# Minibinder design against thiopurine S-methyltransferase

This site on thiopurine S-methyltransferase from Oceanospirillaceae poses a mixed chemical problem. Its strands present backbone groups that need hydrogen-bond partners, while its aliphatic and aromatic side chains lie close to charged ones, which are costly to remove from water.

Target sequence: MLWLAEQGYQVVGVELSEIAAKDFFAENGLTADVTDQSINGSQFLLYQCHQCAISIWVGDFFKFETDVFDALYDRAALIALPESMRPAYLAHCQALLKNGSNGLIITVVYDQTLASGPPFSVQPEELTSLWSGPLVKAGEIELIEQEPRWKSKGLTSFKEQFWRW

The starting binder has 66 residues, with five strands and a helix: RLRLYRLSRGDNSLLLATAESEDFSPILPKNTDENSERIRLFPDRVEIDLRIAGEDFHFEFRPANR

Predicted starting complex, target first:
Amino acid sequence: MLWLAEQGYQVVGVELSEIAAKDFFAENGLTADVTDQSINGSQFLLYQCHQCAISIWVGDFFKFETDVFDALYDRAALIALPESMRPAYLAHCQALLKNGSNGLIITVVYDQTLASGPPFSVQPEELTSLWSGPLVKAGEIELIEQEPRWKSKGLTSFKEQFWRW
Amino acid sequence: RLRLYRLSRGDNSLLLATAESEDFSPILPKNTDENSERIRLFPDRVEIDLRIAGEDFHFEFRPANR
């Protein structure tokens, strides 16, 4: 987050926990103004950094609304969610995207009969069924040799897959 | 820990969805020789450069109406 702001971007984060927002500022030696805000009847805290163009909203992501986006990059977010939350998460992401948007979603694939998440395995069939637009598999990489924890559970494959539109 | 960001450059905007967790290594970038992530937002495109387990990947997105 901080290194993105140092590149000249305006950075707006959404956190579920006020502790996470406070930790970010403390860990980076930054300070913020904190205000109460309401979006769609849901209460949020807004942390606005004094030193750089970073804002953090603390509240329920599923109630957060803002201007729509041209693109999505999802790495380690979708696979952090249990299966029951993924439909609503992806639907909300799509509602935040403009028509004709572009994007990249990175998933992991492994045998969940041998191990469980997080990170959770999101199979191609699940992702394509939940995403209401076209998806193209742009690539993958096998990582089982870099995952000793997963290998010790009997996995012979642990892949990241790249999905774009 | 789930994190969502808006990055903006001119009229171009990117929703960045990520998490930070030890349980996600090497999925999460650590800015090492073997694993890195660079996201660049330009007025007309997004560029994403990943190094995962020493292998490089490049992605470029251009808005359909630009």

All structures and binding effects here come from computation, and none is measured. Each trial is compared with the incumbent, the best design so far, and mutations always refer to the binder.

Trial 1. With R6N, L41F, F59M and R66K, computed binding goes down sharply. In binder strand 1, Asn6 keeps the backbone hydrogen bond to target Val12 but lets go of Asp67. Binder Phe41 loses a backbone hydrogen bond to target Tyr9, Met59 trades target Phe162 for Arg164, and Lys66 lacks the salt bridge to target Asp70. Any of these scattered losses could contribute.

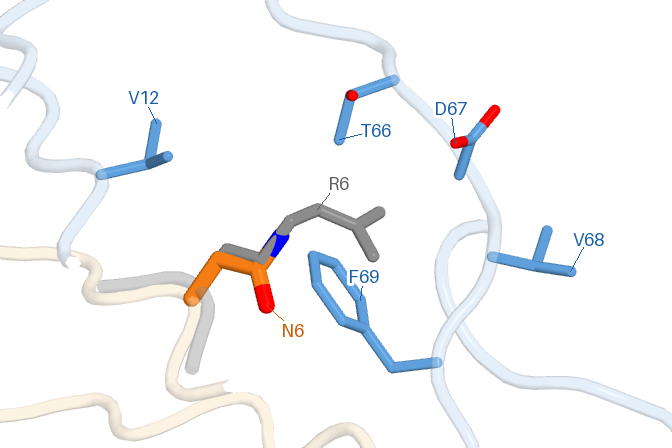
R6N beside target Val12, Asp67 and Phe69, with the old side chain in gray, the new one in orange and target residues in blue. Each close-up shows one of several predicted models, with close polar atoms joined by dashes; the text goes by what most predictions agree on, which may be fewer bonds.

Trial 2. L16M and F59R come out far behind in the prediction. In the incumbent, Leu16 rests on target Tyr73, and Phe59 on target Leu104 and Phe162. The variant cannot be placed reliably, so its contacts are unknown, but putting a charge against the nonpolar partners of binder position 59 is a plausible cost.

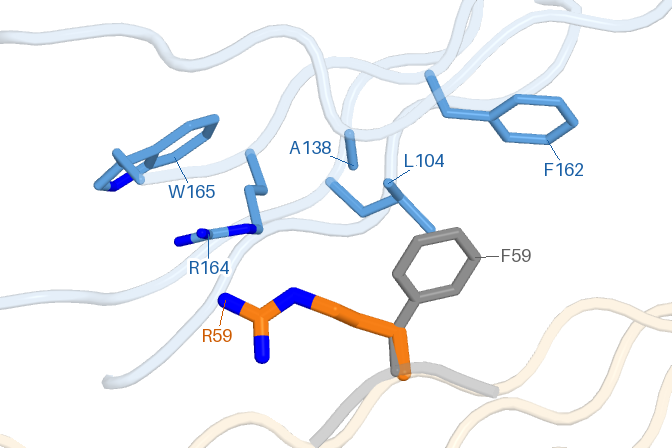
F59R with target Leu104, Phe162 and Arg164.

Trial 3. The variant carrying N12K, A17F, D23N and F61H underperforms badly in silico. Phe17, in binder strand 2, keeps its backbone pairing and reaches target Phe61, Leu72, Tyr89 and Cys93. However, binder Asn23 loses a hydrogen bond to target Arg149, His61 leaves target Arg164, and binder Ser13 no longer pairs with target Ala71. The added bulk may strain the strand, though its effect is not isolated.

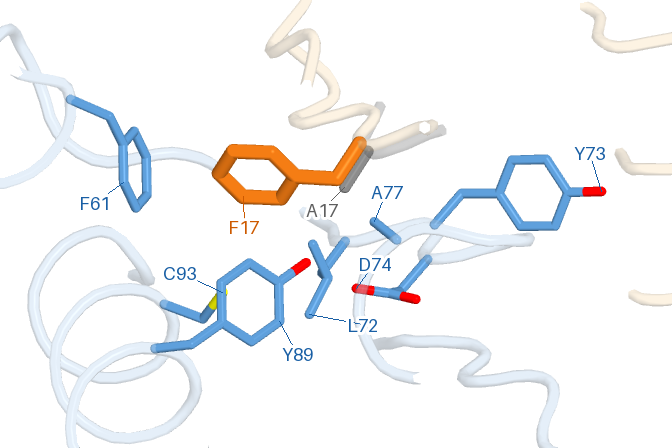
A17F among target Phe61, Leu72, Tyr89 and Cys93.

Trial 4. R3N and L7N, both in strand 1, are predicted to diminish binding. Binder Asn3 touches target Met1 in place of the salt bridge to Glu15, and binder Asn7 gives up the leucine's packing against target Leu4 and Tyr9. A short, neutral amide probably replaces neither a positive charge nor a hydrocarbon surface well.

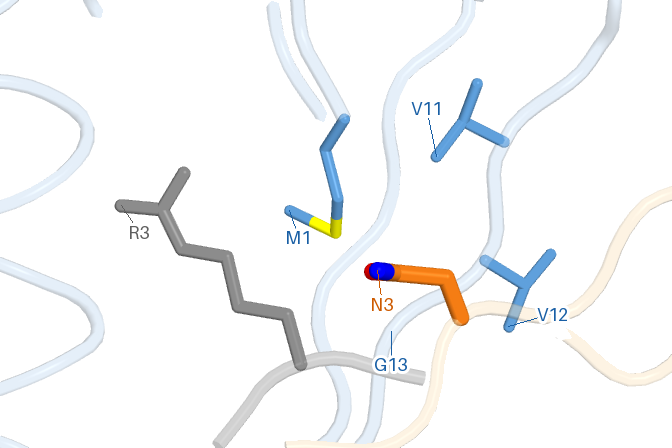
R3N near target Met1, Val11 and Val12, with the old binder laid onto the new pose.

Trial 5. R6M with I27Q is inferior by the score. Binder Met6 exchanges target Asp67 for Phe64 and Thr66. In the binder helix, Ile27 lies against a largely nonpolar patch that includes target Ile79, Val108, Pro119 and Phe158, whereas Gln27 touches only target Arg75 and Ala76. The polar amide seems poorly matched to that patch.

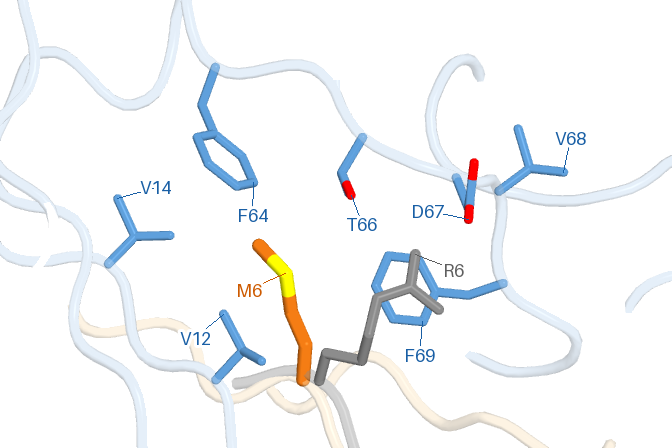
R6M with target Val12, Phe64, Thr66 and Phe69.

Trial 6. L15W, F24Y, F57I and F61T leave computed binding about level, so the incumbent stays. Binder Trp15 keeps its backbone pairing and adds target Phe61 and Phe64, while Ile57 still covers target Ile141 and Phe162. Binder Tyr24 moves off target Pro118 and Pro119, and the small Thr61 retains only target Asn102. Gains and losses in packing may cancel.

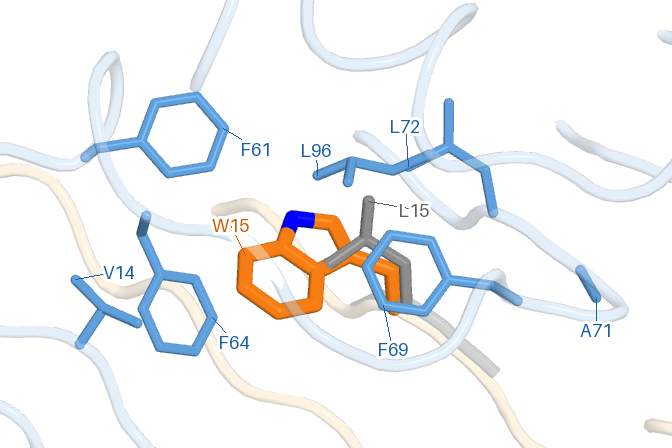
L15W among target Phe61, Phe64, Phe69 and Leu72.

Trial 7. L4F, N12F, S13R and D23A roughly tie with the incumbent in the prediction and are not kept. Binder Phe4 shifts its packing from target Val14 to Tyr89, and binder Phe12 settles against target Asp70 and Ala71. Binder Arg13 preserves strand pairing but loses some of serine's hydrogen bonding to target Asp70, and Ala23 drops the bond to target Arg149. New aromatic packing may offset the polar losses.

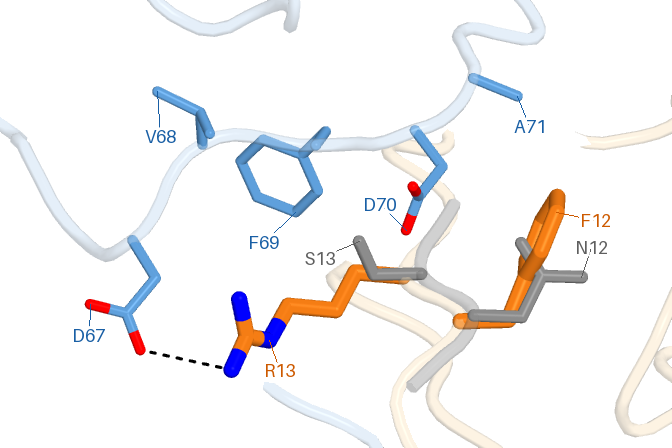
S13R and N12F beside target Asp67, Phe69, Asp70 and Ala71.

Trial 8. R6P, S8T, L16Y and P63A are predicted to boost binding, and the variant becomes the incumbent. Binder Pro6 still contacts target Val12 and Phe69 but, lacking an amide hydrogen, loses the backbone bond to Val12. Binder Tyr16 stays on target Tyr73, while Thr8 and Ala63 have little or no contact. Elsewhere, binder Leu2 gains target Phe61, and binder Leu15 gains target Leu96. Proline's rigidity or the meeting of aromatic rings could help, but the contacts do not single out a cause.

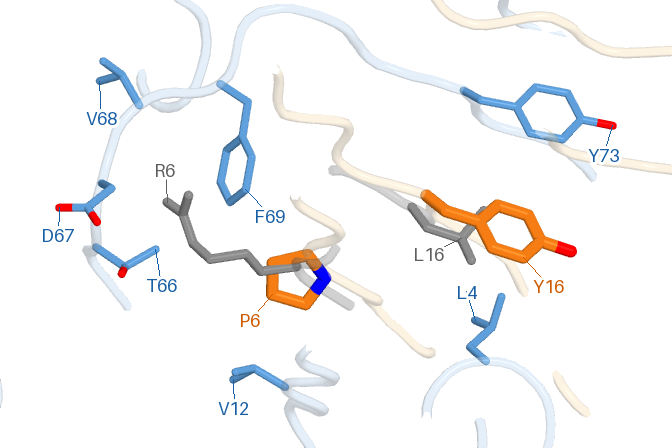
R6P and L16Y with target Val12, Phe69 and Tyr73.

Trial 9. After R3I, L14I, A17R and F24V, computed binding goes down steeply. The binder shifts on the target: Ile3 has no salt bridge to target Glu15, Ile14 leaves target Ala71 and Leu72, and Val24 loses steady contact. Binder Arg17 forfeits the backbone pairing with target Tyr73 and Arg75. As with phenylalanine, a large residue may fit poorly here, although the shift obscures individual effects.

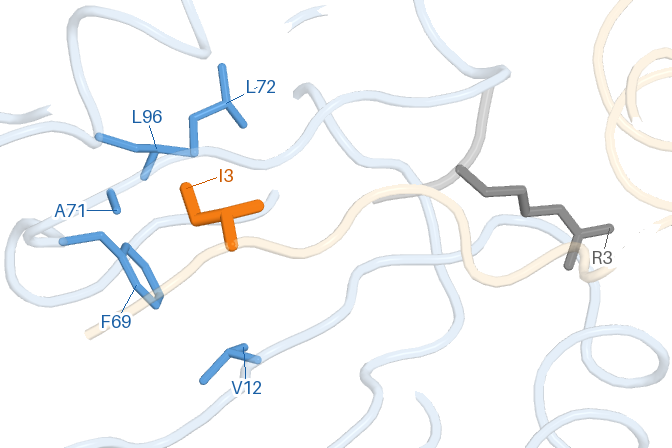
R3I near target Val12, Phe69 and Ala71, with the old binder laid onto the new pose.

Trial 10. The combination of Y5W, S13G, E37V and F57M is far inferior by the score. No dependable model of the complex emerges. Judging from the incumbent, the mutations remove the binder's Ser13 hydroxyl at target Asp70, its Glu37 carboxylate at target Tyr73 and Arg75, and its Phe57 ring at target Ile141 and Phe162. They also enlarge the side chain facing target Met1.

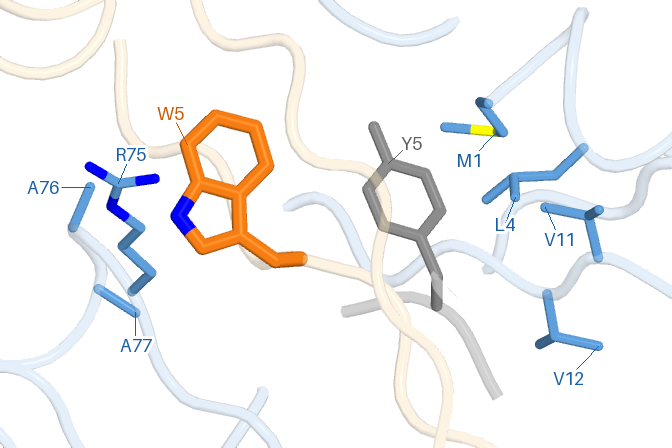
Y5W near target Met1, Leu4 and Val11, with the variant laid onto the earlier design's pose.

Trial 11. L2E and N12Q come out behind in the prediction. Leu2, in binder strand 1, contacts target Phe61, Ala77 and Tyr89. Glutamate loses both rings and lies against target Ala77, Ala80 and Leu81, whose side chains cannot balance its charge. Binder position 12 only grazes target Asp70 before and after, making L2E the likelier cause.

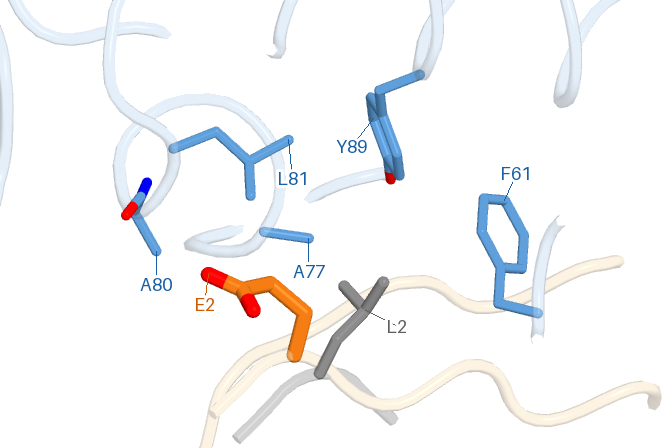
L2E among target Phe61, Ala77, Leu81 and Tyr89.

Trial 12. R1H with E37L underperforms in silico. Leu37, in binder strand 3, still leans on target Tyr73 but can neither hydrogen-bond to it nor form a salt bridge with target Arg75. Binder His1 also loses the incumbent's salt bridge from Arg1 to target Glu15. Either missing charge pair could account for the decline.

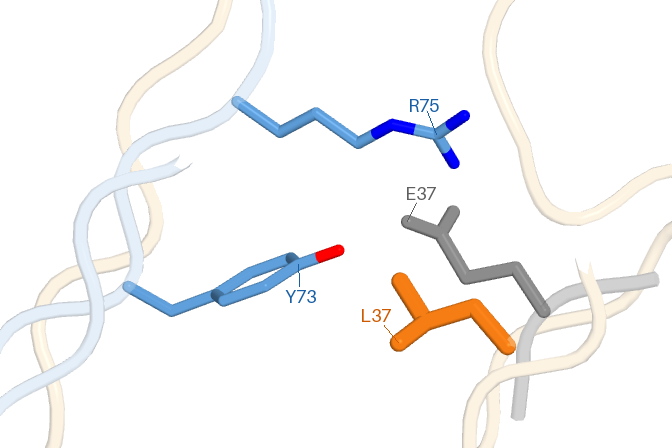
E37L beside target Tyr73 and Arg75.

Trial 13. L14M, L41M, R62Q and R66Y make little difference to computed binding and are set aside. Binder Met14 keeps target Ala71 and Leu72 and adds Tyr73. Binder Met41 and Gln62 retain their hydrogen bonds to target Tyr9 and Asn102, respectively, and Tyr66 finds no lasting partner. Those bonds use the binder's backbone, which may explain the tolerance.

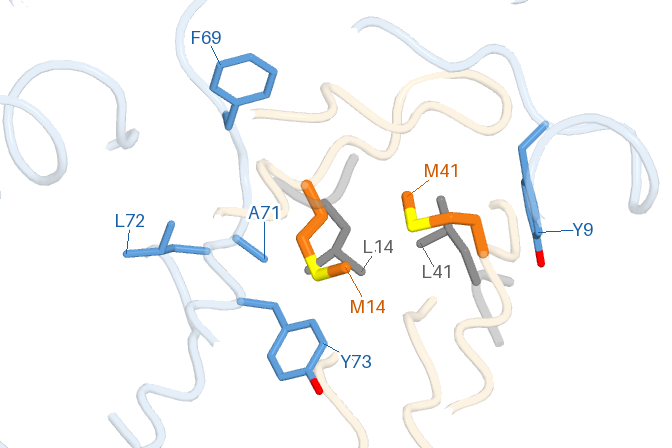
L14M and L41M with target Tyr9, Ala71, Leu72 and Tyr73.

Trial 14. L4F with F24L outperforms the incumbent in silico and replaces it. In binder strand 1, Phe4 keeps target Phe61 and trades Val14 for Tyr89, giving its ring aromatic neighbours. In the helix, Leu24 keeps target Pro118 and Pro119 but releases Ala76 and Ala80, while binder Ile27 regains target Ile79. Both nonpolar patches may fit better. L4F also appears in the neutral trial 7, and neither mutation is tested alone.

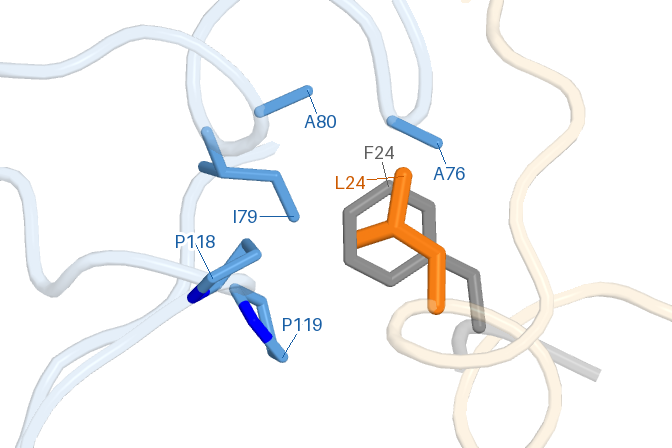
F24L with target Ala76, Ala80, Pro118 and Pro119.

Trial 15. L2D, Y5W, N12Y and L24E are predicted to diminish binding greatly. Binder Asp2 loses target Leu81 and Tyr89, and Glu24 all but leaves target Pro118 and Pro119. Binder Trp5 remains on target Met1, and Tyr12 adds packing against target Asp70 and Ala71. Replacing leucines with carboxylates at nonpolar surfaces is the most plausible penalty.

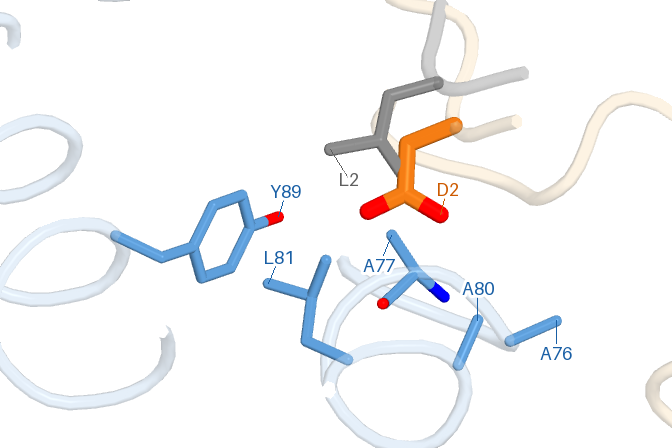
L2D near target Ala77, Leu81 and Tyr89.

Trial 16. With L7I and R40E, computed binding goes down. Binder Ile7 packs more fully against target Leu4 and Tyr9 than the incumbent's leucine does, while position 40 in strand 3 only brushes target Tyr9 with either charge. The contacts do not explain this result.

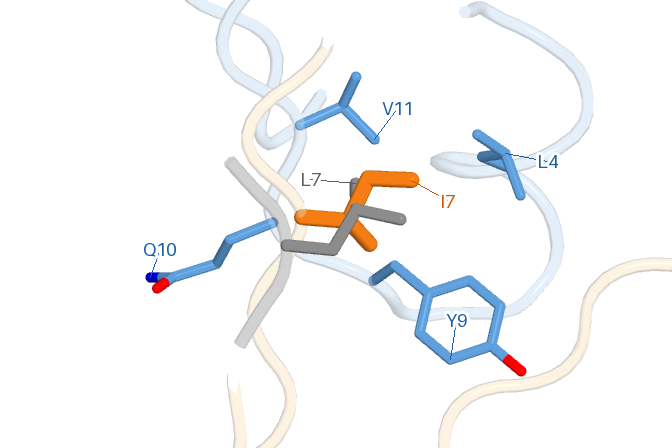
L7I beside target Leu4 and Tyr9.

Trial 17. N12A, L15E, P26Y and A53L come out far behind in the prediction. The variant's placement is too uncertain for contacts to be read. In the incumbent, Leu15 pairs its backbone with target Ala71 and Tyr73 and sets its side chain against target Phe69 and Leu72. A charge there is a reasonable suspect, although the other mutations may contribute.

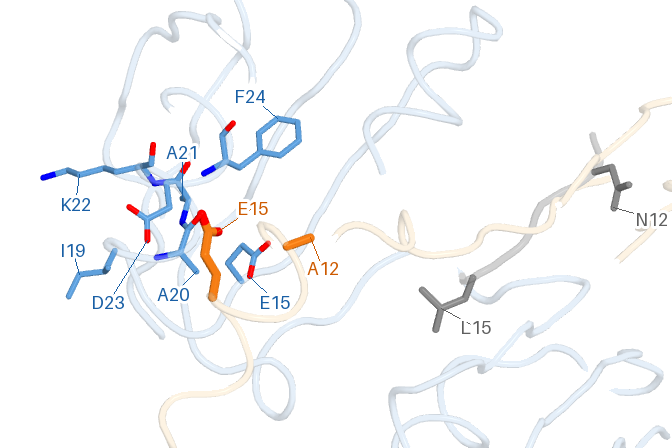
L15E and N12A with target Glu15, Ile19 and Ala20, the variant laid onto the earlier design's pose.

Trial 18. D23A and I27V, both in the helix, are about even with the incumbent by the score and are not adopted. Binder Ala23 still touches target Pro118. Val27 loses a backbone hydrogen bond to target Arg75 but keeps target Ile79, Pro119 and Phe158, suggesting that a smaller branched hydrocarbon can serve this patch.

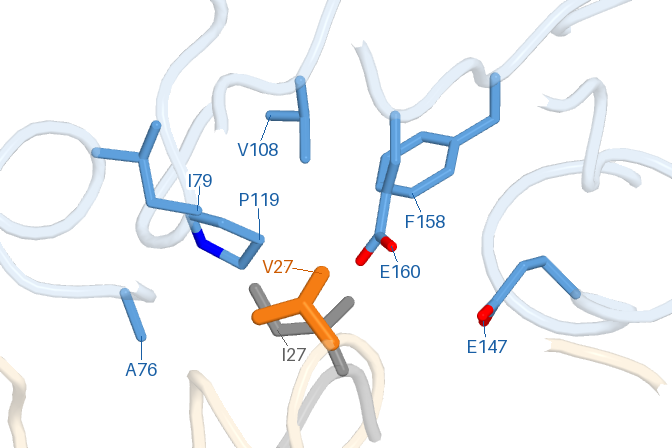
I27V among target Ile79, Pro119 and Phe158.

The best design overall comes from trial 14 and carries L4F, R6P, S8T, L16Y, F24L and P63A. It is far ahead of the start in the prediction, and its interface is modelled with confidence.

Final sequence: RLRFYPLTRGDNSLLYATAESEDLSPILPKNTDENSERIRLFPDRVEIDLRIAGEDFHFEFRAANR

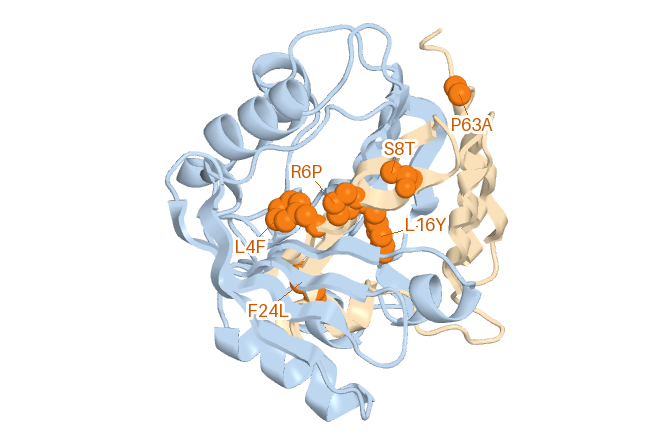
The final complex, with the target in pale blue, the binder in pale orange and side chains that differ from the start as orange spheres.

## What the predictions favor

The predictions favor a binder whose strand 2 pairs with the target backbone from Asp70 to Arg75, through binder Ser13, Leu15 and Ala17. Because mutations come in groups, preferences at single positions are inferences. Binder position 15 appears to need a hydrophobic side chain, with room for tryptophan, and position 17 a small one.

Nonpolar packing surrounds this pairing. Binder Leu2 and Phe4 share the region around target Phe61, Leu81 and Tyr89, while binder Pro6 and Tyr16 meet target Phe69 and Tyr73. In the binder helix, leucine at 24 and isoleucine or valine at 27 suit the patch around target Pro119. Binder Phe59 covers target Leu104 and Phe162 and seems best kept. Charges are favored where they have partners: binder Arg3 with target Glu15, and binder Glu37 with target Arg75.

The predictions argue against removing those salt bridges, adding bulk at binder position 17, placing a polar side chain at 27, or putting a charge at 2, 15, 24 or 59.